Recognition of a bacterial D-aminoacyl-tRNA deacylase by a minibinder

This site on bacterial D-aminoacyl-tRNA deacylase posed a problem of mixed chemistry. An exposed strand offered backbone hydrogen bonds, the adjoining surface was partly hydrophobic, and polar loops lay nearby. A 67-residue binder had to meet all three while competing with water. Structures and binding effects alike were computed, not measured.

Target sequence: MKALLQKVNDASVAINGRVYSRIGRGLLVFLCVVRGDTVEDVNYLCKKIPVLRVFDDPSGRMNLSIKEIGGELLVVSQFTLAARLGKGKRLSFDNAESSGKAREMYKLFTNRLTGEGLPVSTGIFGEYMEISLTNAGPVTILVDSREKKPQQQNHKTQTGDLRSSG

Starting binder: GDDAWRTRRVEFVDDDGNTARAEVSVKRVDGETHIKLRLPGDNRKNSEVAFALVAQAILDAQADAAS

Predicted structure:
């Protein structure tokens, strides 16, 4: 199970042009359910995320966890797929178990994170979502339950200069 | 307003051979980086590839803003 953690000043999910959920300061979590994921993968991520020291202390060092700052979590799935079960593709729910399993794993993940005493907001599983955030730091962390230790670092990569037709 | 959205399109092929698309838009406002993501509705397969591409696009946008 993989989670991309984005440190934010705020984040929101919009569905059909309307804000569905919003958080202030905290973490935006992109959750990827991988084939063969189990409860153990959920437990690993839900134990790691609340204690990651990615928030600044008064001296400007990343020494505080999301718990210590009283931050919020916004969890979004990599699957927007539950809507396909009800939309125009009559053919082939042959992978419905993968979609249903992914939904089950997201529910388990969000429930376990909430059980850690954190405010957890979500999108709608399977809906087309517009996700908006204000970056903080910047801090981005990739956590993989199938690798023993997450990497905690600020990633410096150069984004291609794509000019919007404005 | 003065800082236009810079949009990167991330395209990939799912297990059914369908093209799926994500969009990552970046804008700087008063030293803050704003990111907008439009995630595909149809991407039920190749989730690991889509995740990696979206992750890379966020990292690239964040690194550009941190410079």
């Amino acid at each position: 199970m993989k989670a991309l953690l984005q440190k934010v000043n705020d984040a929101s999910v919009a569905i059909n042009g309307r804000v569905y959920s919003r958080i202030g300061r905290g973490l935006l979590v992109f959750l990827c359910v991988v084939r063969g994921d189990t409860v153990e993968d959920v437990n690993y991520l839900c134990k790691k995320i609340p204690v990651l020291r990615v928030f600044d202390d008064p001296s400007g060092r990343m020494n505080l966890s999301i718990k210590e700052i009283g931050g919020e979590l916004l969890v979004v799935s990599q699957f927007t797929l539950a809507a396909r079960l009800g939309k125009g593709k009559r053919l082939s729910f042959d992978n419905a178990e993968s979609s249903g399993k992914a939904r089950e794993m997201y529910k388990l993940f969000t429930n376990r994170l909430t059980g850690e005493g954190l405010p957890v907001s979500t999108g709608i599983f399977g809906e087309y979502m517009e996700i908006s955030l204000t970056n903080a730091g910047p801090v981005t962390i990739l956590v993989d339950s199938r690798e023993k230790k997450p990497q905690q670092q600020n990633h410096k990569t150069q984004t291609g200069d794509l000019r919007s037709s404005g | 307003g003065d800082d236009a959205w810079r949009t990167r399109r991330v395209e990939f092929v799912d297990d059914d051979g369908n093209t799926a698309r994500a969009e990552v838009s970046v804008k700087r406002v008063d030293g803050e980086t704003h990111i907008k993501l439009r995630l595909p509705g149809d991407n039920r397969k190749n989730s690991e590839v889509a995740f990696a591409l979206v992750a890379q696009a966020i990292l690239d946008a964040q690194a550009d803003a941190a410079s």

Initially, the binder's third strand paired with the target's Met129–Asn135 segment, and its helix lay across target Leu4 and Phe30. Each substitution was made in the binder's working design, the best so far, beginning with this sequence.

(1) With Val54Ile in the helix, the binder was predicted to grip the target about as tightly as the working design did. Valine had made no persistent contact. The variant could not be placed reliably, so tolerance of the extra carbon remained uncertain, and valine stayed.

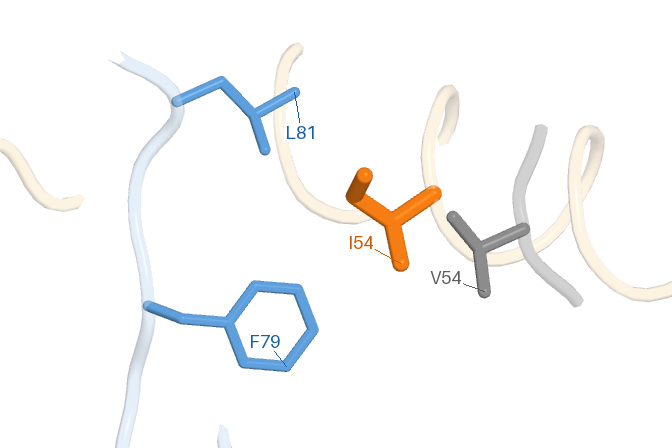
Val54Ile near target Phe79 and Leu81, with the old side chain gray, the new one orange and target residues blue. The close-ups each come from a single predicted structure, whose polar contacts are dashed; a bond that most other predictions lack is treated as absent in the text.

(2) Lys36Arg, on the third strand, was computed to be equivalent to the working design. Lysine had rested against target Glu130; arginine did too, adding a salt bridge as the binder shifted. An exposed ion pair may barely repay the cost of shedding water. Lysine was retained.

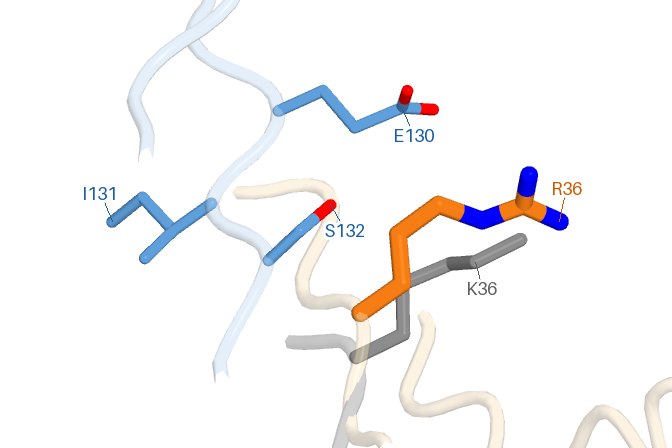
Lys36Arg beside target Glu130, Ile131 and Ser132.

(3) Ile35Tyr, on the same strand, appeared to impair predicted binding and was dropped. Isoleucine had packed against target Leu133 and paired with its backbone, whereas the variant had no dependable placement. The bulky phenol may have fitted poorly between the paired strands' neighboring side chains.

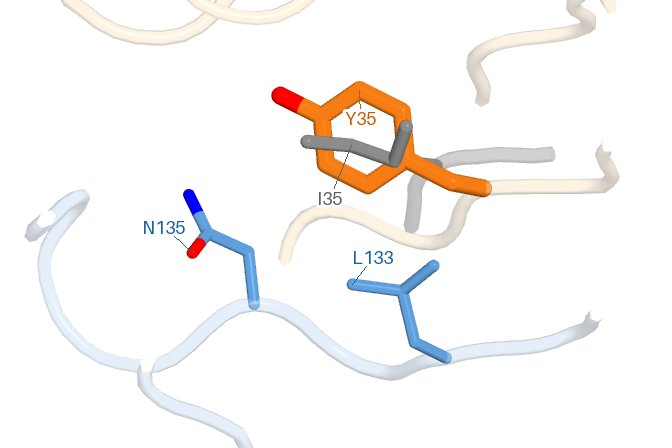
Ile35Tyr beside target Leu133 and Asn135.

(4) After Ile58Phe in the helix, the modelled binder held on about as tightly as the working design. Isoleucine had only grazed target Leu4, Gln6, Phe30 and Thr140. In a shifted pose, the ring packed against target Gln6 and Leu133. A larger hydrophobe seemed acceptable but brought no advantage, and it was not adopted.

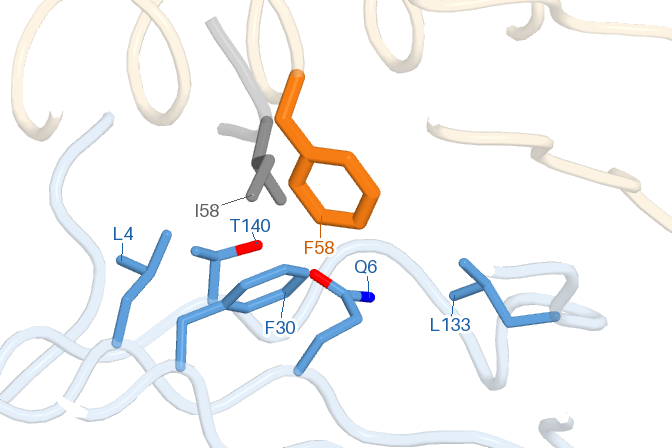
Ile58Phe among target Leu4, Gln6, Phe30, Leu133 and Thr140.

(5) Upon Arg44Glu, in the loop before the helix, the complex was predicted to form more readily. Arginine had had no lasting partner, and glutamate merely brushed target Phe79 and Ala83 as the binder moved. These contacts hardly explained the gain, although reversing the charge may have eased repulsion from nearby target Arg84. This variant became the working design.

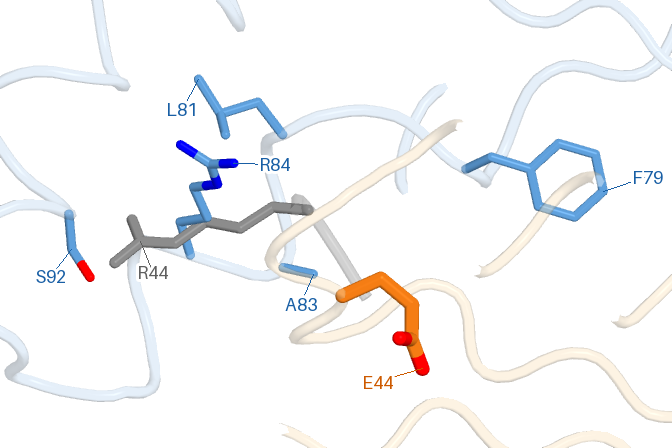
Arg44Glu near target Phe79, Leu81, Ala83, Arg84 and Ser92.

(6) Set against the working design, Ser47Val was predicted to bind far more weakly and was rejected. This helix serine had hydrogen-bonded to the backbone of target Val33 and packed against target Phe79. No credible complex emerged with valine, which lacks the hydroxyl and whose branching probably crowded the spot.

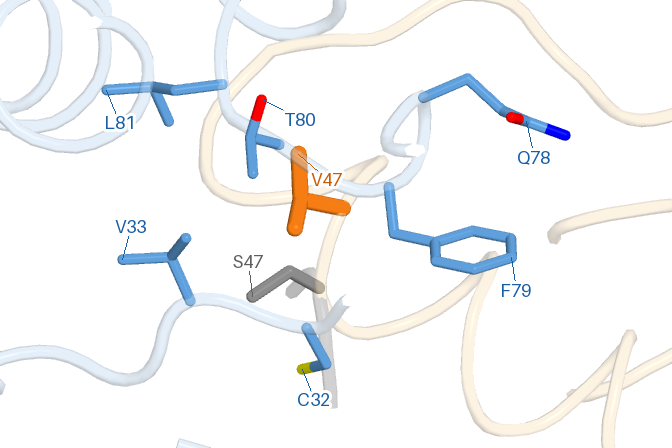
Ser47Val, superimposed on the earlier pose, near target Cys32, Val33, Gln78 and Phe79.

(7) Once Asp42Leu was made in the loop, the predicted grip was looser than the working design's. Aspartate had made no stable contact; leucine packed against target Gln78 and formed a backbone hydrogen bond with target Ala82. However, the binder moved, bringing its Glu48 against target Lys2 but parting its Val54 from target Phe30. That lost hydrophobic contact may have outweighed the gains. Aspartate was kept.

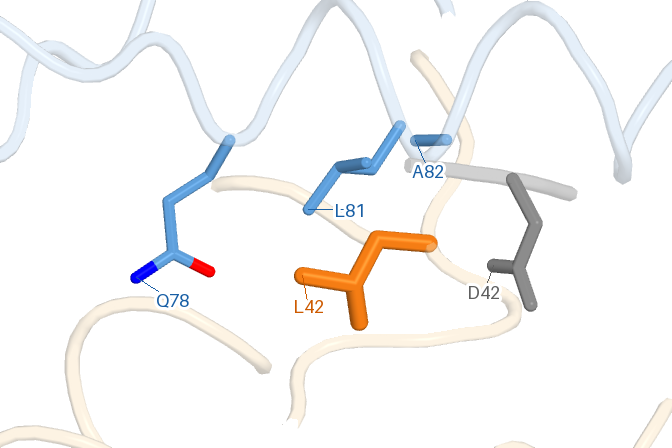
Asp42Leu, with the earlier binder superimposed on the new pose, near target Gln78, Leu81 and Ala82.

(8) Leu39Lys, just beyond the third strand, was computed to be far worse than the working design and was discarded. Leucine had packed against target Gln78 and hydrogen-bonded through its backbone to target Met129. The variant found no convincing pose. Since lysine has the same backbone groups, the likelier fault was a charge in largely nonpolar surroundings.

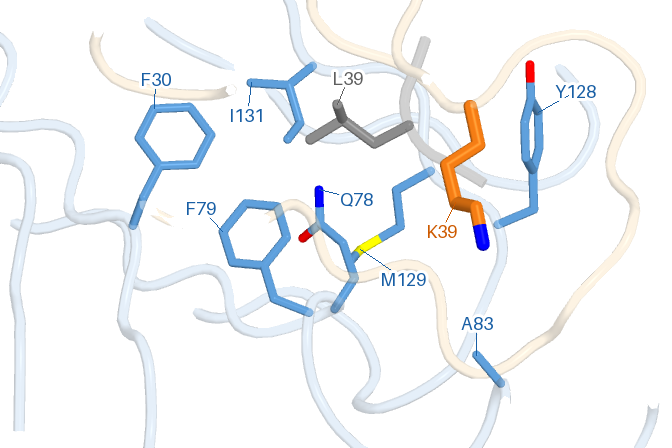
Leu39Lys, superimposed on the earlier pose, among target Phe30, Gln78, Phe79, Met129 and Ile131.

(9) Phe51Tyr, in the helix, appeared to impair predicted binding severely. Phenylalanine had nestled among target Lys2, Ala3, Leu4, Phe30, Cys32, Phe79 and Leu142, but the variant could not be positioned with confidence. This mostly hydrophobic pocket probably offered a hydroxyl neither room nor a partner. Phenylalanine remained.

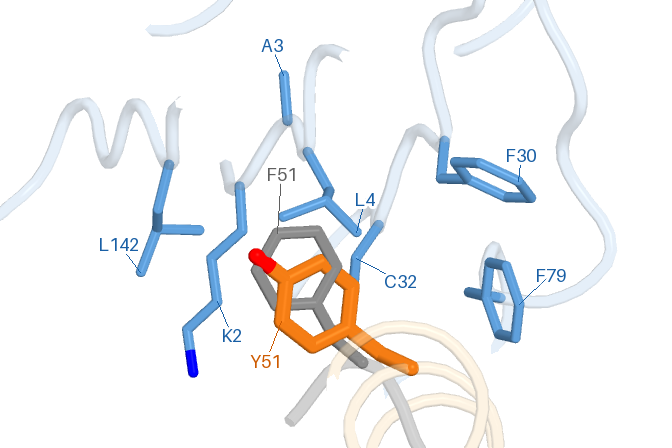
Phe51Tyr among target Lys2, Ala3, Leu4, Phe30, Cys32, Phe79 and Leu142.

(10) After Ile58Lys, the binder was expected to hold on far more loosely than the working design, which was kept. Isoleucine by now lay against target Phe30, while lysine gave no reliable complex. Given the tolerance of phenylalanine here, burying a charge was a more plausible cause than size.

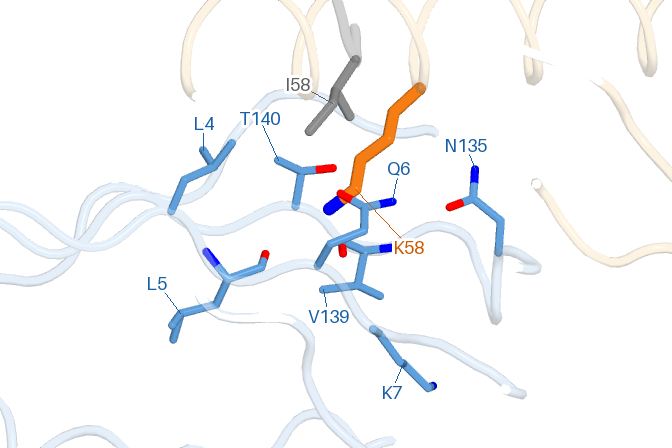
Ile58Lys, superimposed on the earlier pose, near target Leu4, Gln6, Lys7, Asn135 and Thr140.

(11) Upon Phe51Ile, the complex was predicted to form much less readily, and the substitution was set aside. No trustworthy pose replaced the ring's packing around target Leu4, Phe30 and Cys32. Together with the tyrosine result, this suggested that the pocket needed both a flat aromatic shape and a nonpolar tip.

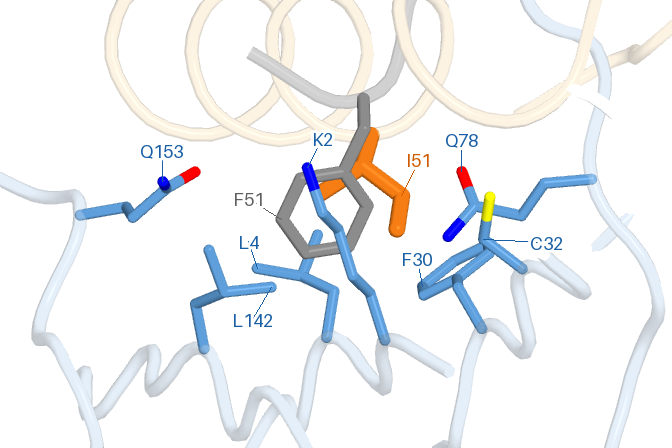
Phe51Ile among target Lys2, Leu4, Phe30, Cys32 and Leu142.

(12) Compared with the working design, the loop variant Lys45Arg was a weaker predicted binder and was not pursued. Neither residue touched the target consistently, and both were positively charged, so the contacts left the loss unexplained.

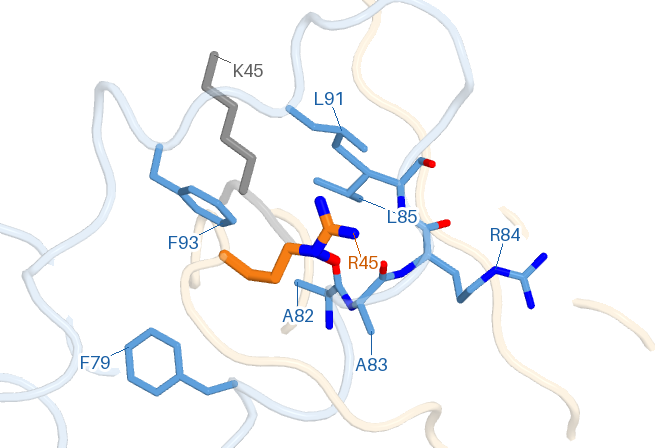
Lys45Arg, with the earlier binder superimposed on the new pose, near target Phe79, Ala83, Arg84 and Leu85.

(13) Once Leu37Ala was made in the third strand, the modelled grip was far looser than the working design's. Leucine had packed against target Phe30 while pairing with the backbone of target Ile131. The variant had no well-defined placement, perhaps because a methyl group left a cavity beside the paired strands. Leucine was preserved.

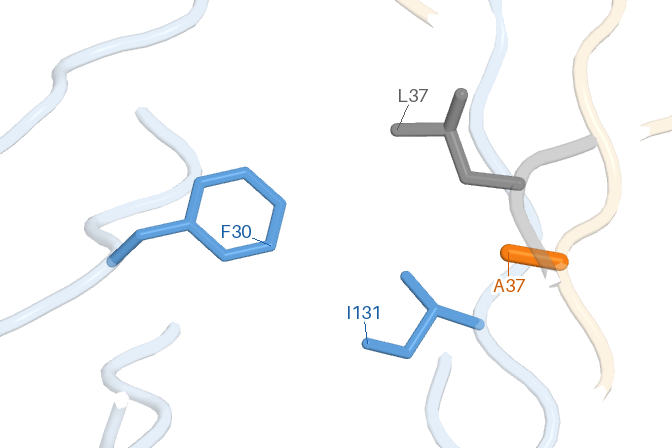
Leu37Ala beside target Phe30 and Ile131.

(14) Ala50Met, in the helix, was computed to be better than the working design and replaced it. Alanine had touched target Phe79; with the binder repositioned, methionine packed against target Gln78. Its long, flexible side chain plausibly fitted this loop more closely than a methyl group could.

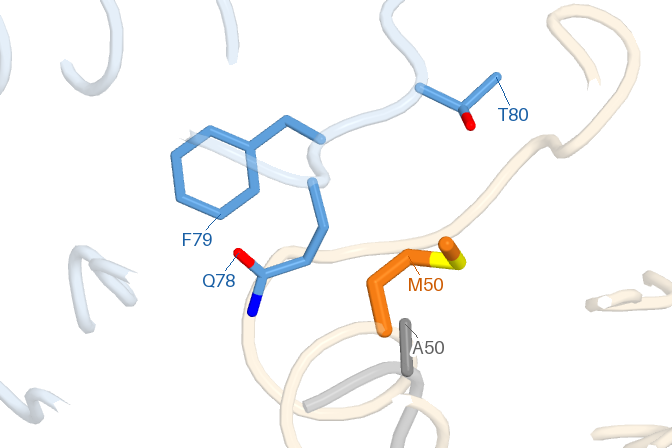
Ala50Met beside target Gln78, Phe79 and Thr80.

(15) Asn43Ser, in the loop, appeared to weaken predicted binding and was abandoned. Neither side chain engaged the target steadily, but the pose changed and binder Leu37 lost its packing against target Ile131. Asparagine may have acted indirectly, by shaping the loop.

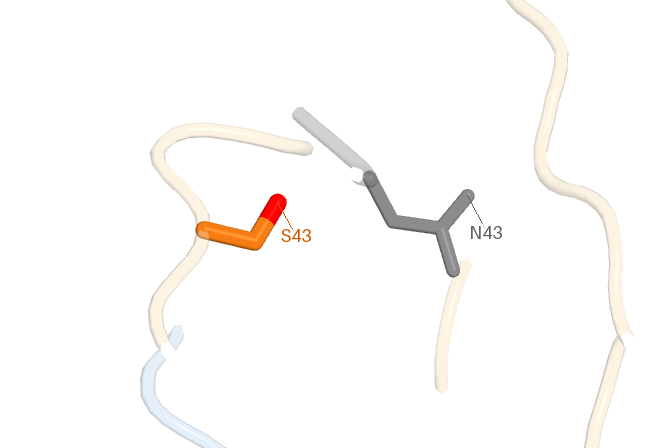
Asn43Ser, with the earlier binder superimposed on the new pose and no target residue near enough to be drawn.

(16) After Ala55Arg in the helix, the binder was predicted to hold on more tightly than the working design. Arginine preserved alanine's packing against target Leu4 and added a hydrogen bond to target Gln153, as suits a hydrocarbon stem with a polar tip. The pose shifted, bringing binder Leu59 against target Gln153 and Asn154, and binder Ala63 against target His155. These gains apparently outweighed the lost backbone bond between binder Leu39 and target Met129. The substitution was carried forward.

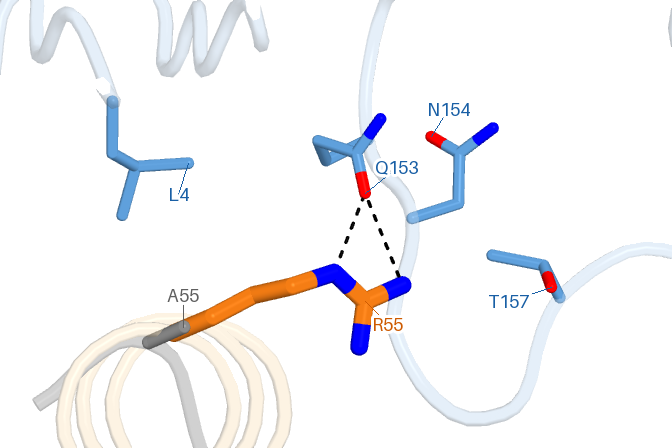
Ala55Arg near target Leu4, Gln153, Asn154 and Thr157.

(17) Upon Gly41Ala in the loop, the modelled complex formed about as readily as that of the working design. Glycine had skimmed target Ala83, Leu85 and Tyr128; after a shift, alanine skimmed only Tyr128. The methyl group evidently found little to pack against, and glycine stayed.

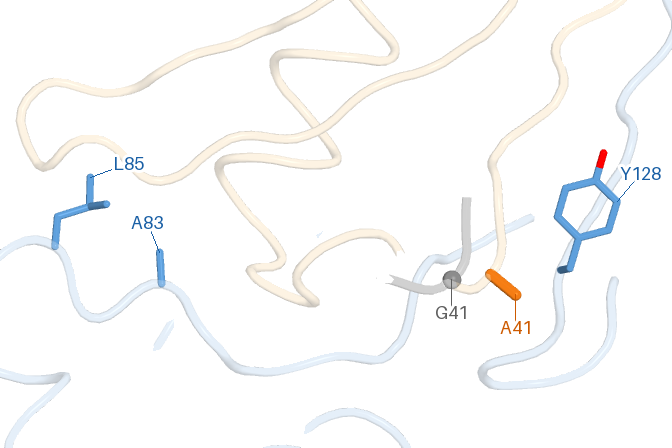
Gly41Ala near target Ala83, Leu85 and Tyr128.

(18) The helix variant Asp60Leu and the working design were predicted to bind about equally. Aspartate's hydrogen bond to target His155 disappeared and leucine found no regular partner, while binder Arg38 gained packing against target Tyr128. The lost bond was either worth little or offset by that gain. Aspartate was retained.

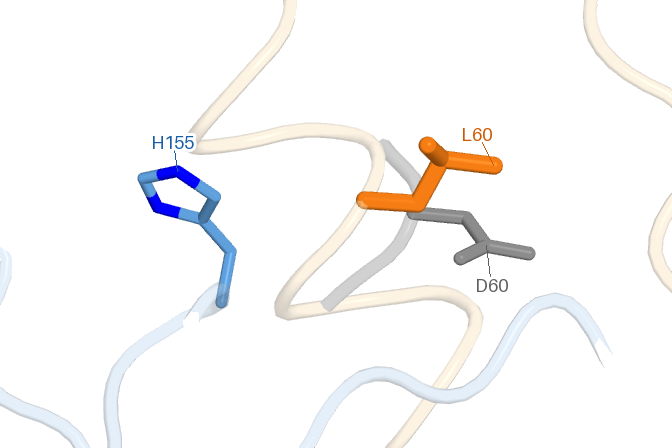
Asp60Leu near target His155.

The best design overall was Arg44Glu/Ala50Met/Ala55Arg. It was predicted to bind far better than the starting binder, through a confidently modelled interface.

Final binder: GDDAWRTRRVEFVDDDGNTARAEVSVKRVDGETHIKLRLPGDNEKNSEVMFALVRQAILDAQADAAS

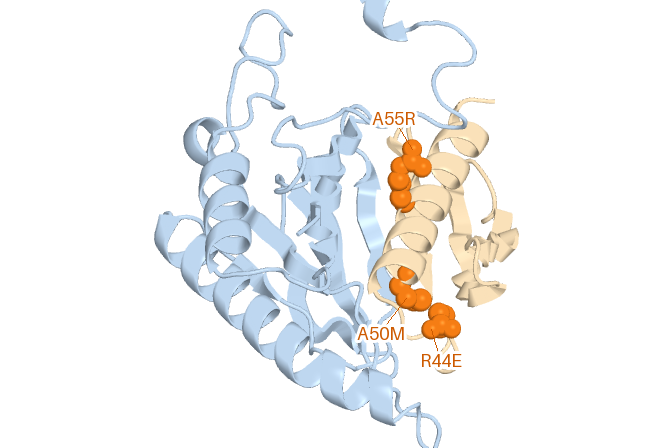
The final complex, with the target pale blue, the binder pale orange and side chains that differ from the start as orange spheres.

The predictions favored a binder whose Thr33, Ile35 and Leu37 paired with the backbone of target Asn135, Leu133 and Ile131, with aliphatic bulk at binder positions 35, 37 and 39. In the binder's helix, they favored phenylalanine at 51 for the pocket around target Leu4 and Cys32, a hydrophobe at 58 beside target Phe30, and serine at 47 to bond with the backbone of target Val33. Binder Gln62, never varied, hydrogen-bonded to target Gln6, Asn135 and Thr140. The computed gains came from the binder's glutamate at 44, methionine at 50 and arginine at 55, which reached toward the target's C-terminal tail.

The predictions disfavored lysine at binder positions 39 and 58, tyrosine at 35 and 51, smaller side chains at 37 and 51, and valine at 47. They also favored leaving binder Asp42, Asn43 and Lys45 alone, although these made no persistent contact. A new contact did not by itself ensure better predicted binding.